Scientist: The target is a YdgH/BhsA/McbA-like domain-containing protein from Thorsellia anophelis DSM 18579, possibly just one domain of it, and the binder is a nanobody.

Target: MKTLKVLGSAILLSILSSQVMAAELVNTAQGEKVGVVTANTYNGLDDAVAKISKKADALGASSFRIISTNENDNGNLHITAAVYK

Starting nanobody: QVQLQESGGGLVQPGGSLRLSCAASGSISNILDMGWYRQTPGNQRELVATILSSGSIIYADSLKGRFTISRENAENTVYLQMNSLKPEDTAIYYCKYVIRTRGGGRESYWGQGTQVTVSS

Structure prediction before any mutation:
Amino acid sequence: MKTLKVLGSAILLSILSSQVMAAELVNTAQGEKVGVVTANTYNGLDDAVAKISKKADALGASSFRIISTNENDNGNLHITAAVYK
Amino acid sequence: QVQLQESGGGLVQPGGSLRLSCAASGSISNILDMGWYRQTPGNQRELVATILSSGSIIYADSLKGRFTISRENAENTVYLQMNSLKPEDTAIYYCKYVIRTRGGGRESYWGQGTQVTVSS
Repeated sequence: MKTLKVLGSAILLSILSSQVMAAELVNTAQGEKVGVVTANTYNGLDDAVAKISKKADALGASSFRIISTNENDNGNLHITAAVYK
Repeated sequence: QVQLQESGGGLVQPGGSLRLSCAASGSISNILDMGWYRQTPGNQRELVATILSSGSIIYADSLKGRFTISRENAENTVYLQMNSLKPEDTAIYYCKYVIRTRGGGRESYWGQGTQVTVSS
């Protein structure tokens, strides 16, 4: 169930507590590490972060922390992030 | 057209501090992110710190809280305060701005680089 509106019109608690929020960028480890994800882009760091956030969401993570970011001579950004529940 | 000028690099002893600045000139609008990278011979440019358009800040994991990025909105200037410097921080430091173009694309601008050398 992606939304608790289907379960009943009077139930707001699940909407408040279960609203899908994109995984949040953090600077320190937050909770249990559940994996490492990577992304590549030519479109800047904001695009790389958005890609990482989507991968973190797919793993059920609530946050991610950037481990490394490197740019090659062709302008490709490679980003590596730890993901946390 | 954007031109970036770094300053503040130099020679410093281990444990010392430096403050880098990057002033941007030219037609500057729609800045998506602004920050600092560093490069040693034979390696790619590694992110040091950046401020995203959201206001979120990313630091490289290797800094362990020793560096602080900040910006001066009125002057299109970004700063890097570097404390507790170590020999492994020796590198050329480049500022980078990413701008959204009118067509919805992105352009990256790099400064010329400023040398930071940490040695006794």

What is the site like?

Colleague: It spans target strands (Arg65 to Ile67, Thr69 to Asn72, Leu77), helical residues (Leu45 to Asp47, Val49) and loops (Leu25, Asn27, Asn43, Gly44). Numbering runs sequentially along each chain, with no antibody scheme. Every structure and binding outcome here is computed, not measured.

Scientist: Binder Asp33, in CDR1, lies near the like charge of target Asp46. Would D33K be predicted to mature affinity?

Colleague: No, predicted affinity erodes sharply. The mutant finds no reliable pose, so the cause is unclear, but offering an opposite charge is not enough.

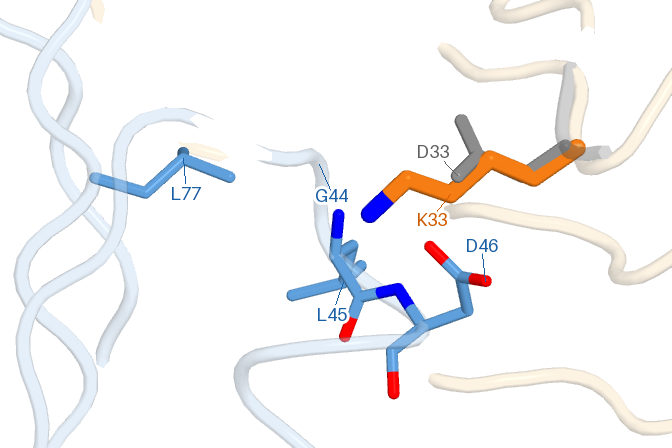
D33K is overlaid on the earlier pose near target Leu45 and Asp46, with the old side chain gray, the new one orange and target residues blue. Throughout, dashed lines are the polar contacts of just the one model drawn; the text follows the consensus of the predictions, so the two can differ.

Scientist: D33S/L52Y changes that aspartate along with CDR2's Leu52, which rests against target Leu45. Is binding lost in the model?

Colleague: Yes, predicted binding declines steeply, with no dependable pose. Serine removes a charge and tyrosine adds bulk, and I can't separate their effects.

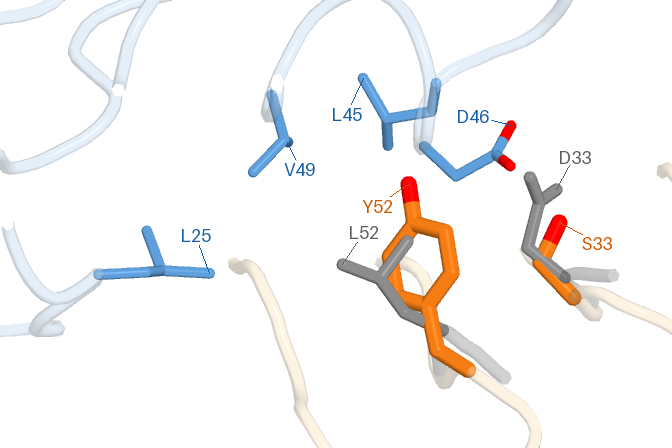
D33S/L52Y is overlaid on the earlier pose beside target Leu25, Leu45, Asp46 and Val49.

Scientist: Could L52R, changing only that partner of target Leu45, boost predicted binding?

Colleague: No, it likely reduces binding greatly. No convincing pose emerges. A long, charged side chain is probably a poor substitute for leucine against a hydrophobic surface.

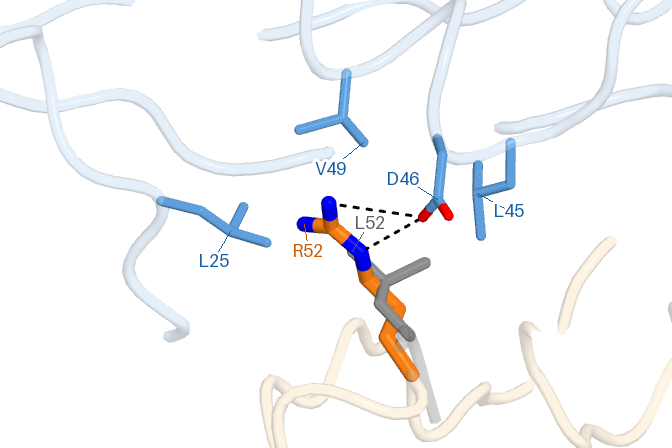
L52R is shown with target Leu25, Leu45, Asp46 and Val49.

Scientist: Binder Ile58, in CDR2, touches target Leu25, Leu45 and Ile66. Arg106, in CDR3, hydrogen-bonds to the target's Asn43 backbone and pairs with its Asp46. Is I58F/R106L predicted to outperform the running best?

Colleague: No, it underperforms in the prediction, and its pose is uncertain. Leucine cannot form arginine's polar contacts and phenylalanine may crowd its neighbors, so either could be responsible.

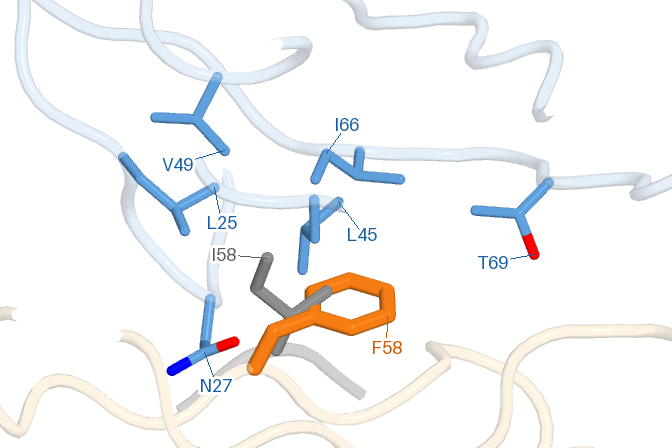
I58F is shown with target Leu25, Leu45 and Ile66.

Scientist: I wonder whether L52D, again replacing the leucine against target Leu45, makes a weaker binder in the model.

Colleague: Yes, a much weaker one is predicted, without a trustworthy pose. Aspartate presumably gives up hydrophobic contact while bringing negative charge near target Asp46.

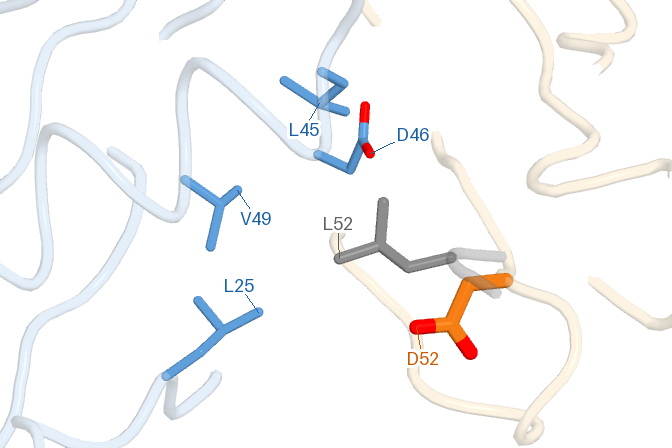
L52D is overlaid on the earlier pose near target Leu45, Asp46 and Val49.

Scientist: Would R106K count as affinity-maturing in the model? The binder's arginine engages target Asn43 and Asp46.

Colleague: Yes, predicted affinity matures, and this becomes the running best. Lys106 lies against target Asn43 and forms a salt bridge with Asp47. Binder Asp33 now hydrogen-bonds to the target backbone at Leu45 and Asp46, though contacts with target Asn27 and Ile67 drop away. Lysine's slimmer tip may fit this acidic patch more easily while keeping the charge.

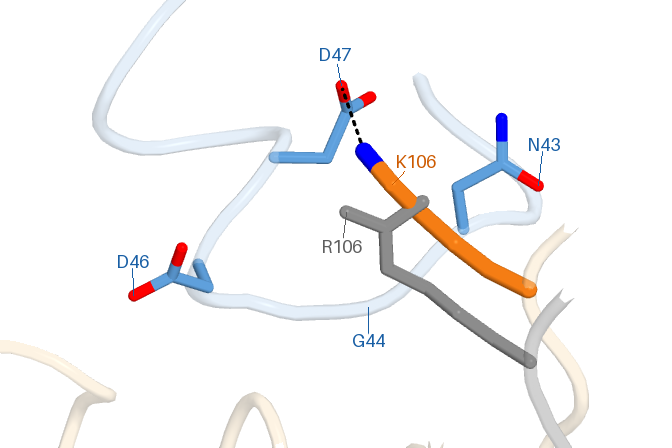
R106K is shown with target Asn43, Asp46 and Asp47.

Scientist: With Lys106 in place, binder Leu52 contacts target Leu45, Asp46 and Val49. Is predicted binding lost with L52G?

Colleague: Yes, it falls heavily in the model. Glycine only grazes target Leu45 and Asp46, and the pose shifts: binder Ser54 meets Asp46, while binder Tyr37 leaves target Leu77. Together with the other substitutions here, this suggests leucine's size and hydrophobicity help seat the nanobody.

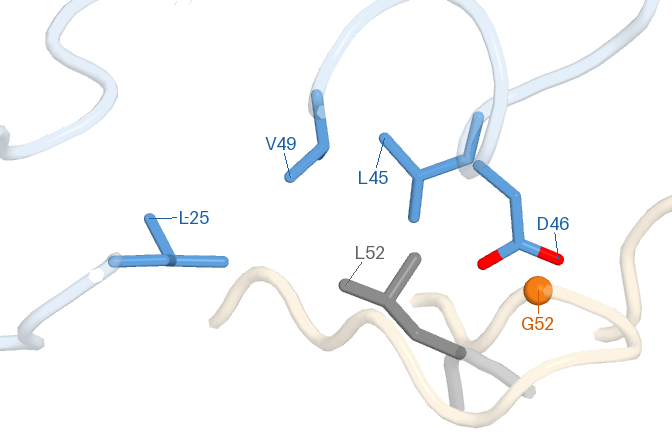
L52G is shown with target Leu45, Asp46 and Val49.

Scientist: Next door, binder Ser53 hydrogen-bonds to target Asp46 through both backbone and side chain. Could S53G boost predicted binding?

Colleague: Yes, it likely boosts binding, and it joins R106K in the running best. Gly53 has no lasting target contact, and binder Asp33 loses its new hydrogen bonds. However, binder Asp61 gains a backbone pairing with target Ile67, and Lys106 bonds to the target's Asn43 backbone. Glycine may let CDR2 relax so the wider interface settles.

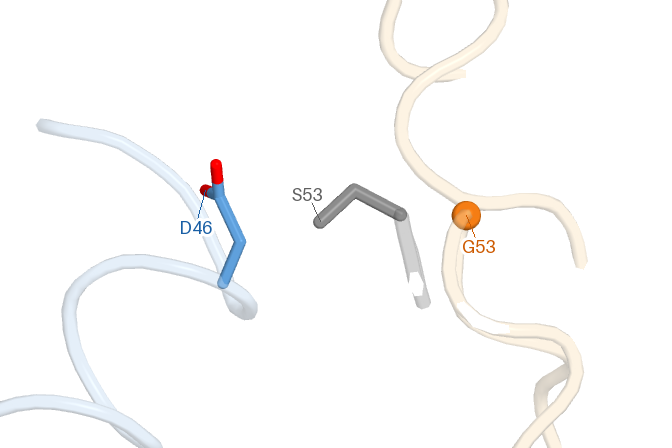
S53G is shown with target Asp46.

Scientist: Binder Leu32, in CDR1, just brushes target Asp46, and Ile58 now contacts target Leu25 and Ile66. Does L32R/I58W outperform the running best in the model?

Colleague: No, it is predicted to underperform badly. Arg32 forms a salt bridge with target Asp46 and Trp58 adds contact with Leu45, but binder Leu47 and Asp61 lose their backbone bonds to target Thr69 and Ile67. The extra bulk may pry the framework off those strands, though neither substitution can be singled out.

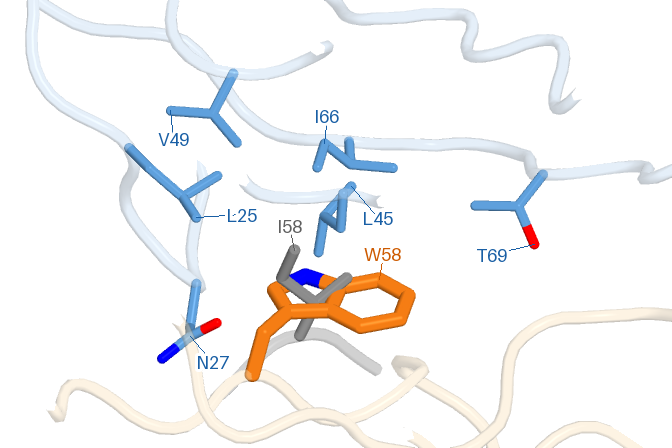
I58W is shown with target Leu25, Leu45, Ile66 and Thr69.

Scientist: Might L32K alone, at that glancing contact with target Asp46, give a weaker predicted binder?

Colleague: Yes, far weaker in the model. Lysine also hardly reaches Asp46 and forms no salt bridge. The contacts don't explain so large a drop.

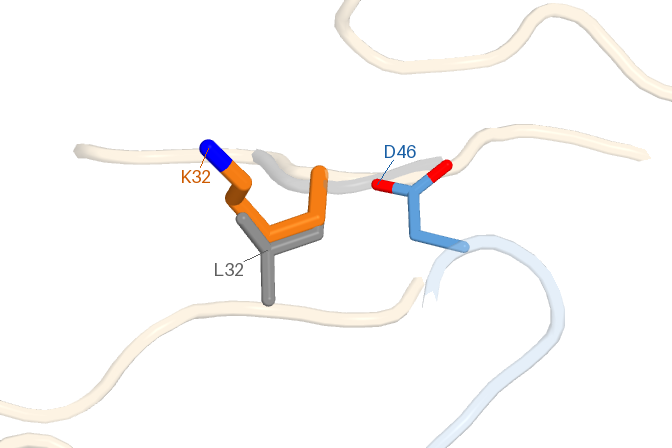
L32K is shown with target Asp46.

Scientist: Binder Lys96, in CDR3, forms a salt bridge with target Glu71. Would K96M mature predicted affinity?

Colleague: No, predicted affinity erodes severely. Methionine keeps no stable target contact, and hydrogen bonds to target Ile67 and Asn43 also go. Since methionine is similar in length to lysine, the charge is probably what matters.

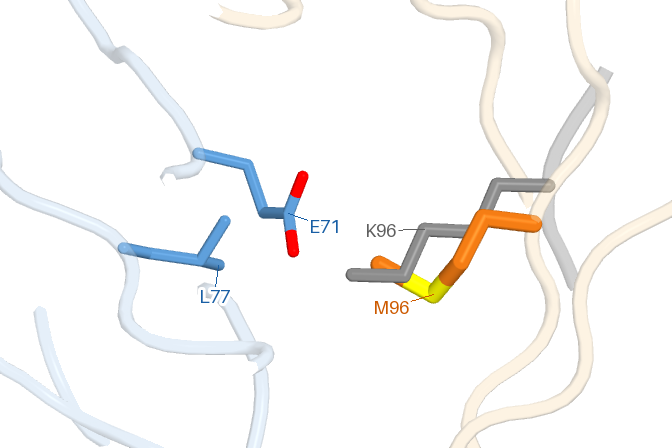
K96M is shown with target Glu71 and Leu77.

Scientist: Binder Lys106 currently touches target Asn43, bonds to its backbone and pairs with Asp46. Does the model lose binding with K106F?

Colleague: Yes, predicted binding declines a great deal. The ring still rests on Asn43, but the hydrogen bond and salt bridge are gone. Packing alone seems insufficient beside two target aspartates.

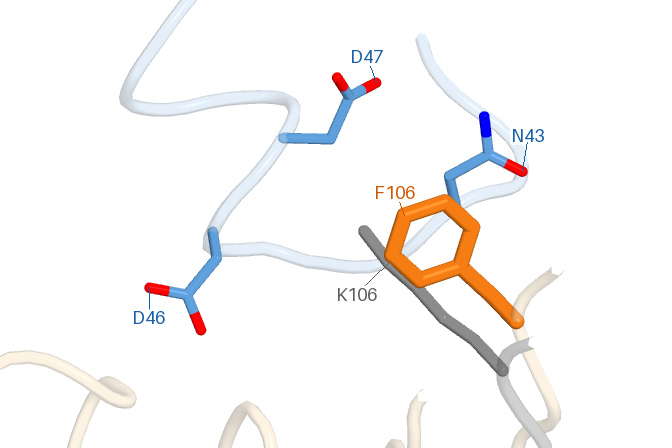
K106F is shown with target Asn43, Asp46 and Asp47.

Scientist: Could L32H boost predicted binding, where the binder's leucine only skims target Asp46?

Colleague: No, it likely reduces binding markedly. Histidine makes fuller contact with Asp46, so the loss has no obvious interface explanation. Perhaps CDR1 accommodates larger side chains poorly here.

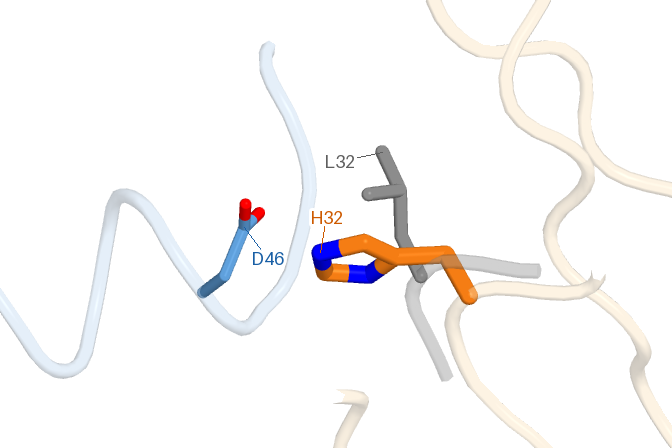
L32H is shown with target Asp46.

Scientist: L32N/I57F changes that same leucine and CDR2's Ile57, whose backbone again hydrogen-bonds to target Asn27. Is it predicted to outperform the running best?

Colleague: No, predicted performance is on par, so neither substitution is kept. Asn32 hydrogen-bonds to target Asp46, while Phe57 scarcely meets Asn27. Asparagine may be tolerated because it is close to leucine in size, or the two effects may cancel.

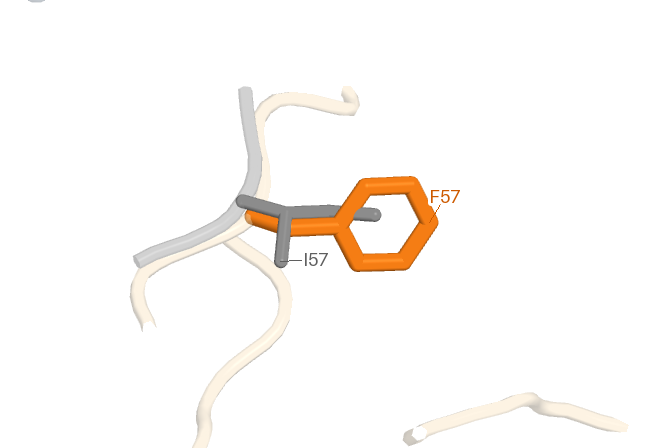
I57F is shown with no target residue close enough to be drawn.

Scientist: Can you tell me whether I57R, at that backbone link to target Asn27, weakens predicted binding?

Colleague: It is not weaker in the model, just equivalent, and Ile57 stays. Arginine preserves the hydrogen bond. Because the binder's backbone makes that bond, the side chain probably matters little.

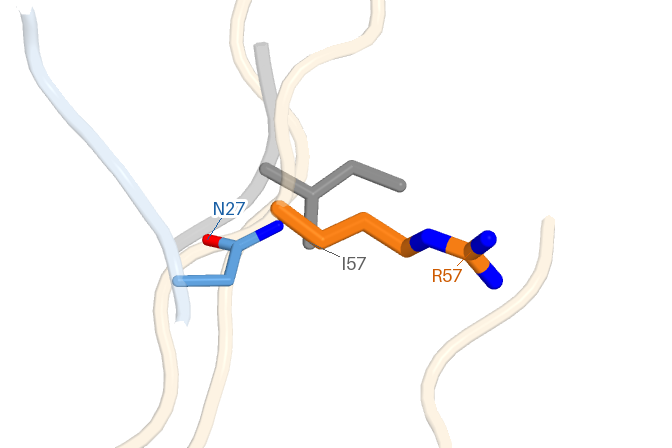
I57R is shown with target Asn27.

Scientist: Binder Thr50, in CDR2, now lightly touches target Leu45, and Ile58 sits against target Leu25 and Ile66. Would T50E/I58V be affinity-maturing in the prediction?

Colleague: No, predicted affinity erodes steeply. Glu50 presses on target Leu45, Val58 trades Leu25 for Leu45, and bonds to target Ile67 and Asn43 disappear. A charge against leucine could be costly, as could the shorter reach of valine.

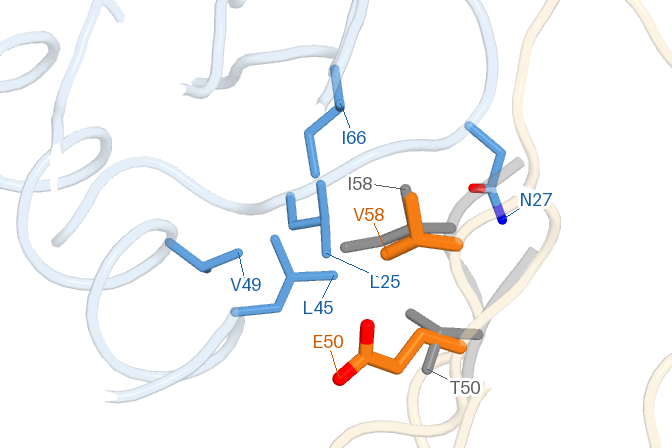
T50E/I58V is shown with target Leu25, Leu45 and Ile66.

Scientist: Binder Ser56, also in CDR2, has a faint contact with target Leu25. Is predicted binding lost with S56N?

Colleague: No, it's preserved in the model, without a gain, so serine stays. Asparagine is just as marginal against Leu25, which suggests a peripheral position.

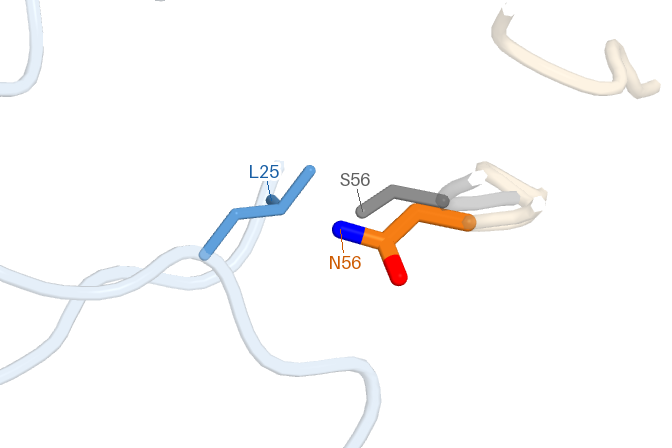
S56N is shown with target Leu25.

Scientist: K106R restores arginine, now alongside Gly53, where lysine engages target Asn43 and Asp46. Could it boost predicted binding?

Colleague: No, it likely reduces binding substantially. Arginine keeps those contacts and adds a salt bridge with target Asp47, while binder Asp61 loses its backbone bond to target Ile67. The local contacts don't account for the drop, but the predictions prefer lysine with either serine or glycine at binder position 53.

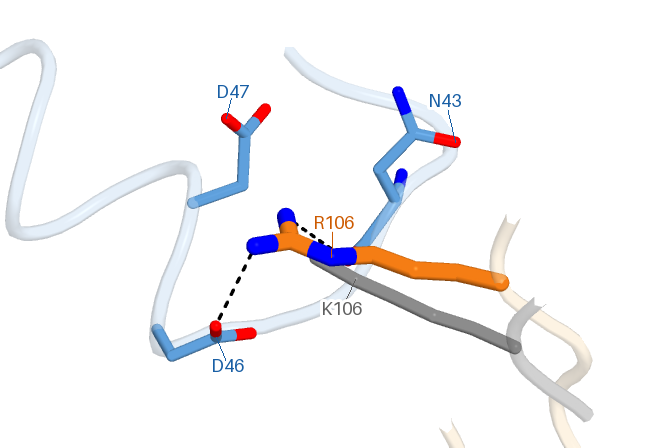
K106R is shown with target Asn43, Asp46 and Asp47.

Scientist: Binder Met34, in CDR1, has no persistent target contact, and Thr50 only grazes target Leu45. Is M34A/T50G predicted to outperform the running best?

Colleague: Yes, it outperforms it in the model, and both substitutions are kept. Ala34 remains out of contact, and Gly50 still just skims target Leu45. Binder Asp33 regains its hydrogen bonds to the target backbone at Leu45 and Asp46, while those to Ile67 and Asn43 are lost. Smaller side chains may let the loops settle around the helix, but neither substitution is isolated. Similar Asp33 bonds also appear in mutants that fare poorly, so they cannot be the whole explanation.

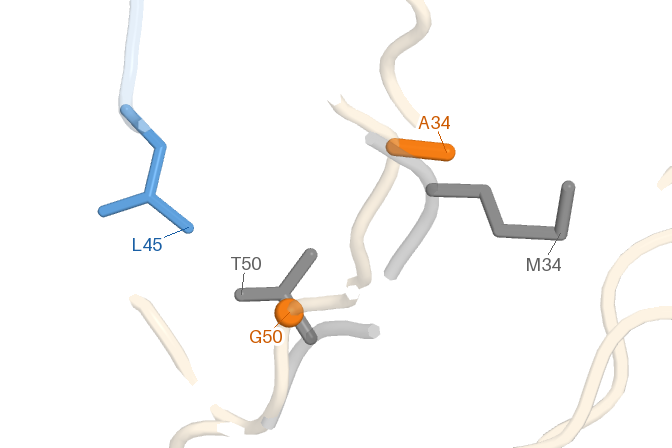
M34A/T50G is shown with target Leu45.

Scientist: Which design is the best overall?

Colleague: The one carrying M34A/T50G/S53G/R106K. It is predicted to bind far better than the start, and its interface is modelled with confidence.

Final nanobody: QVQLQESGGGLVQPGGSLRLSCAASGSISNILDAGWYRQTPGNQRELVAGILGSGSIIYADSLKGRFTISRENAENTVYLQMNSLKPEDTAIYYCKYVIRTRGGGKESYWGQGTQVTVSS

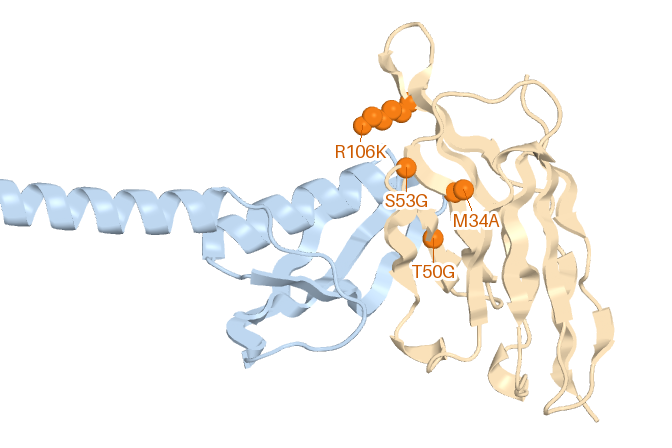
The final complex shows the target in pale blue and the binder in pale orange, with side chains that differ from the start as orange spheres.

Scientist: So what does this target want from a binder?

Colleague: The predictions favor medium-sized aliphatic side chains around target Leu45. Binder Leu52 covers it along with Val49, and Ile58 spans it along with Leu25 and Ile66, although Ile58 only ever changes in pairs of substitutions. They also favor lysines at binder position 96, facing target Glu71, and position 106, beside target Asn43 and Asp47. Binder Asp33 appears worth keeping despite the nearby acid, since it can bond to the target's helix backbone.

The framework carries much of the remaining modelled interface, though it goes untested. Binder Arg45 and Leu47 pair through their backbones with target Glu71 and Thr69, and binder Asp61 forms a salt bridge with target Arg65. Binder Tyr37 rests on target Leu77, and binder Gln44 and Trp110 on target Glu71.

Elsewhere on the binder, the predictions favor glycine at 53 and the combination of alanine at 34 with glycine at 50, while 56 and 57 seem tolerant. They argue against charged side chains or glycine at 52, lysine at 33, larger basic residues at 32, hydrophobic replacements for either interface lysine, and arginine at 106. Adding a contact with target Asp46 does not by itself improve predicted binding.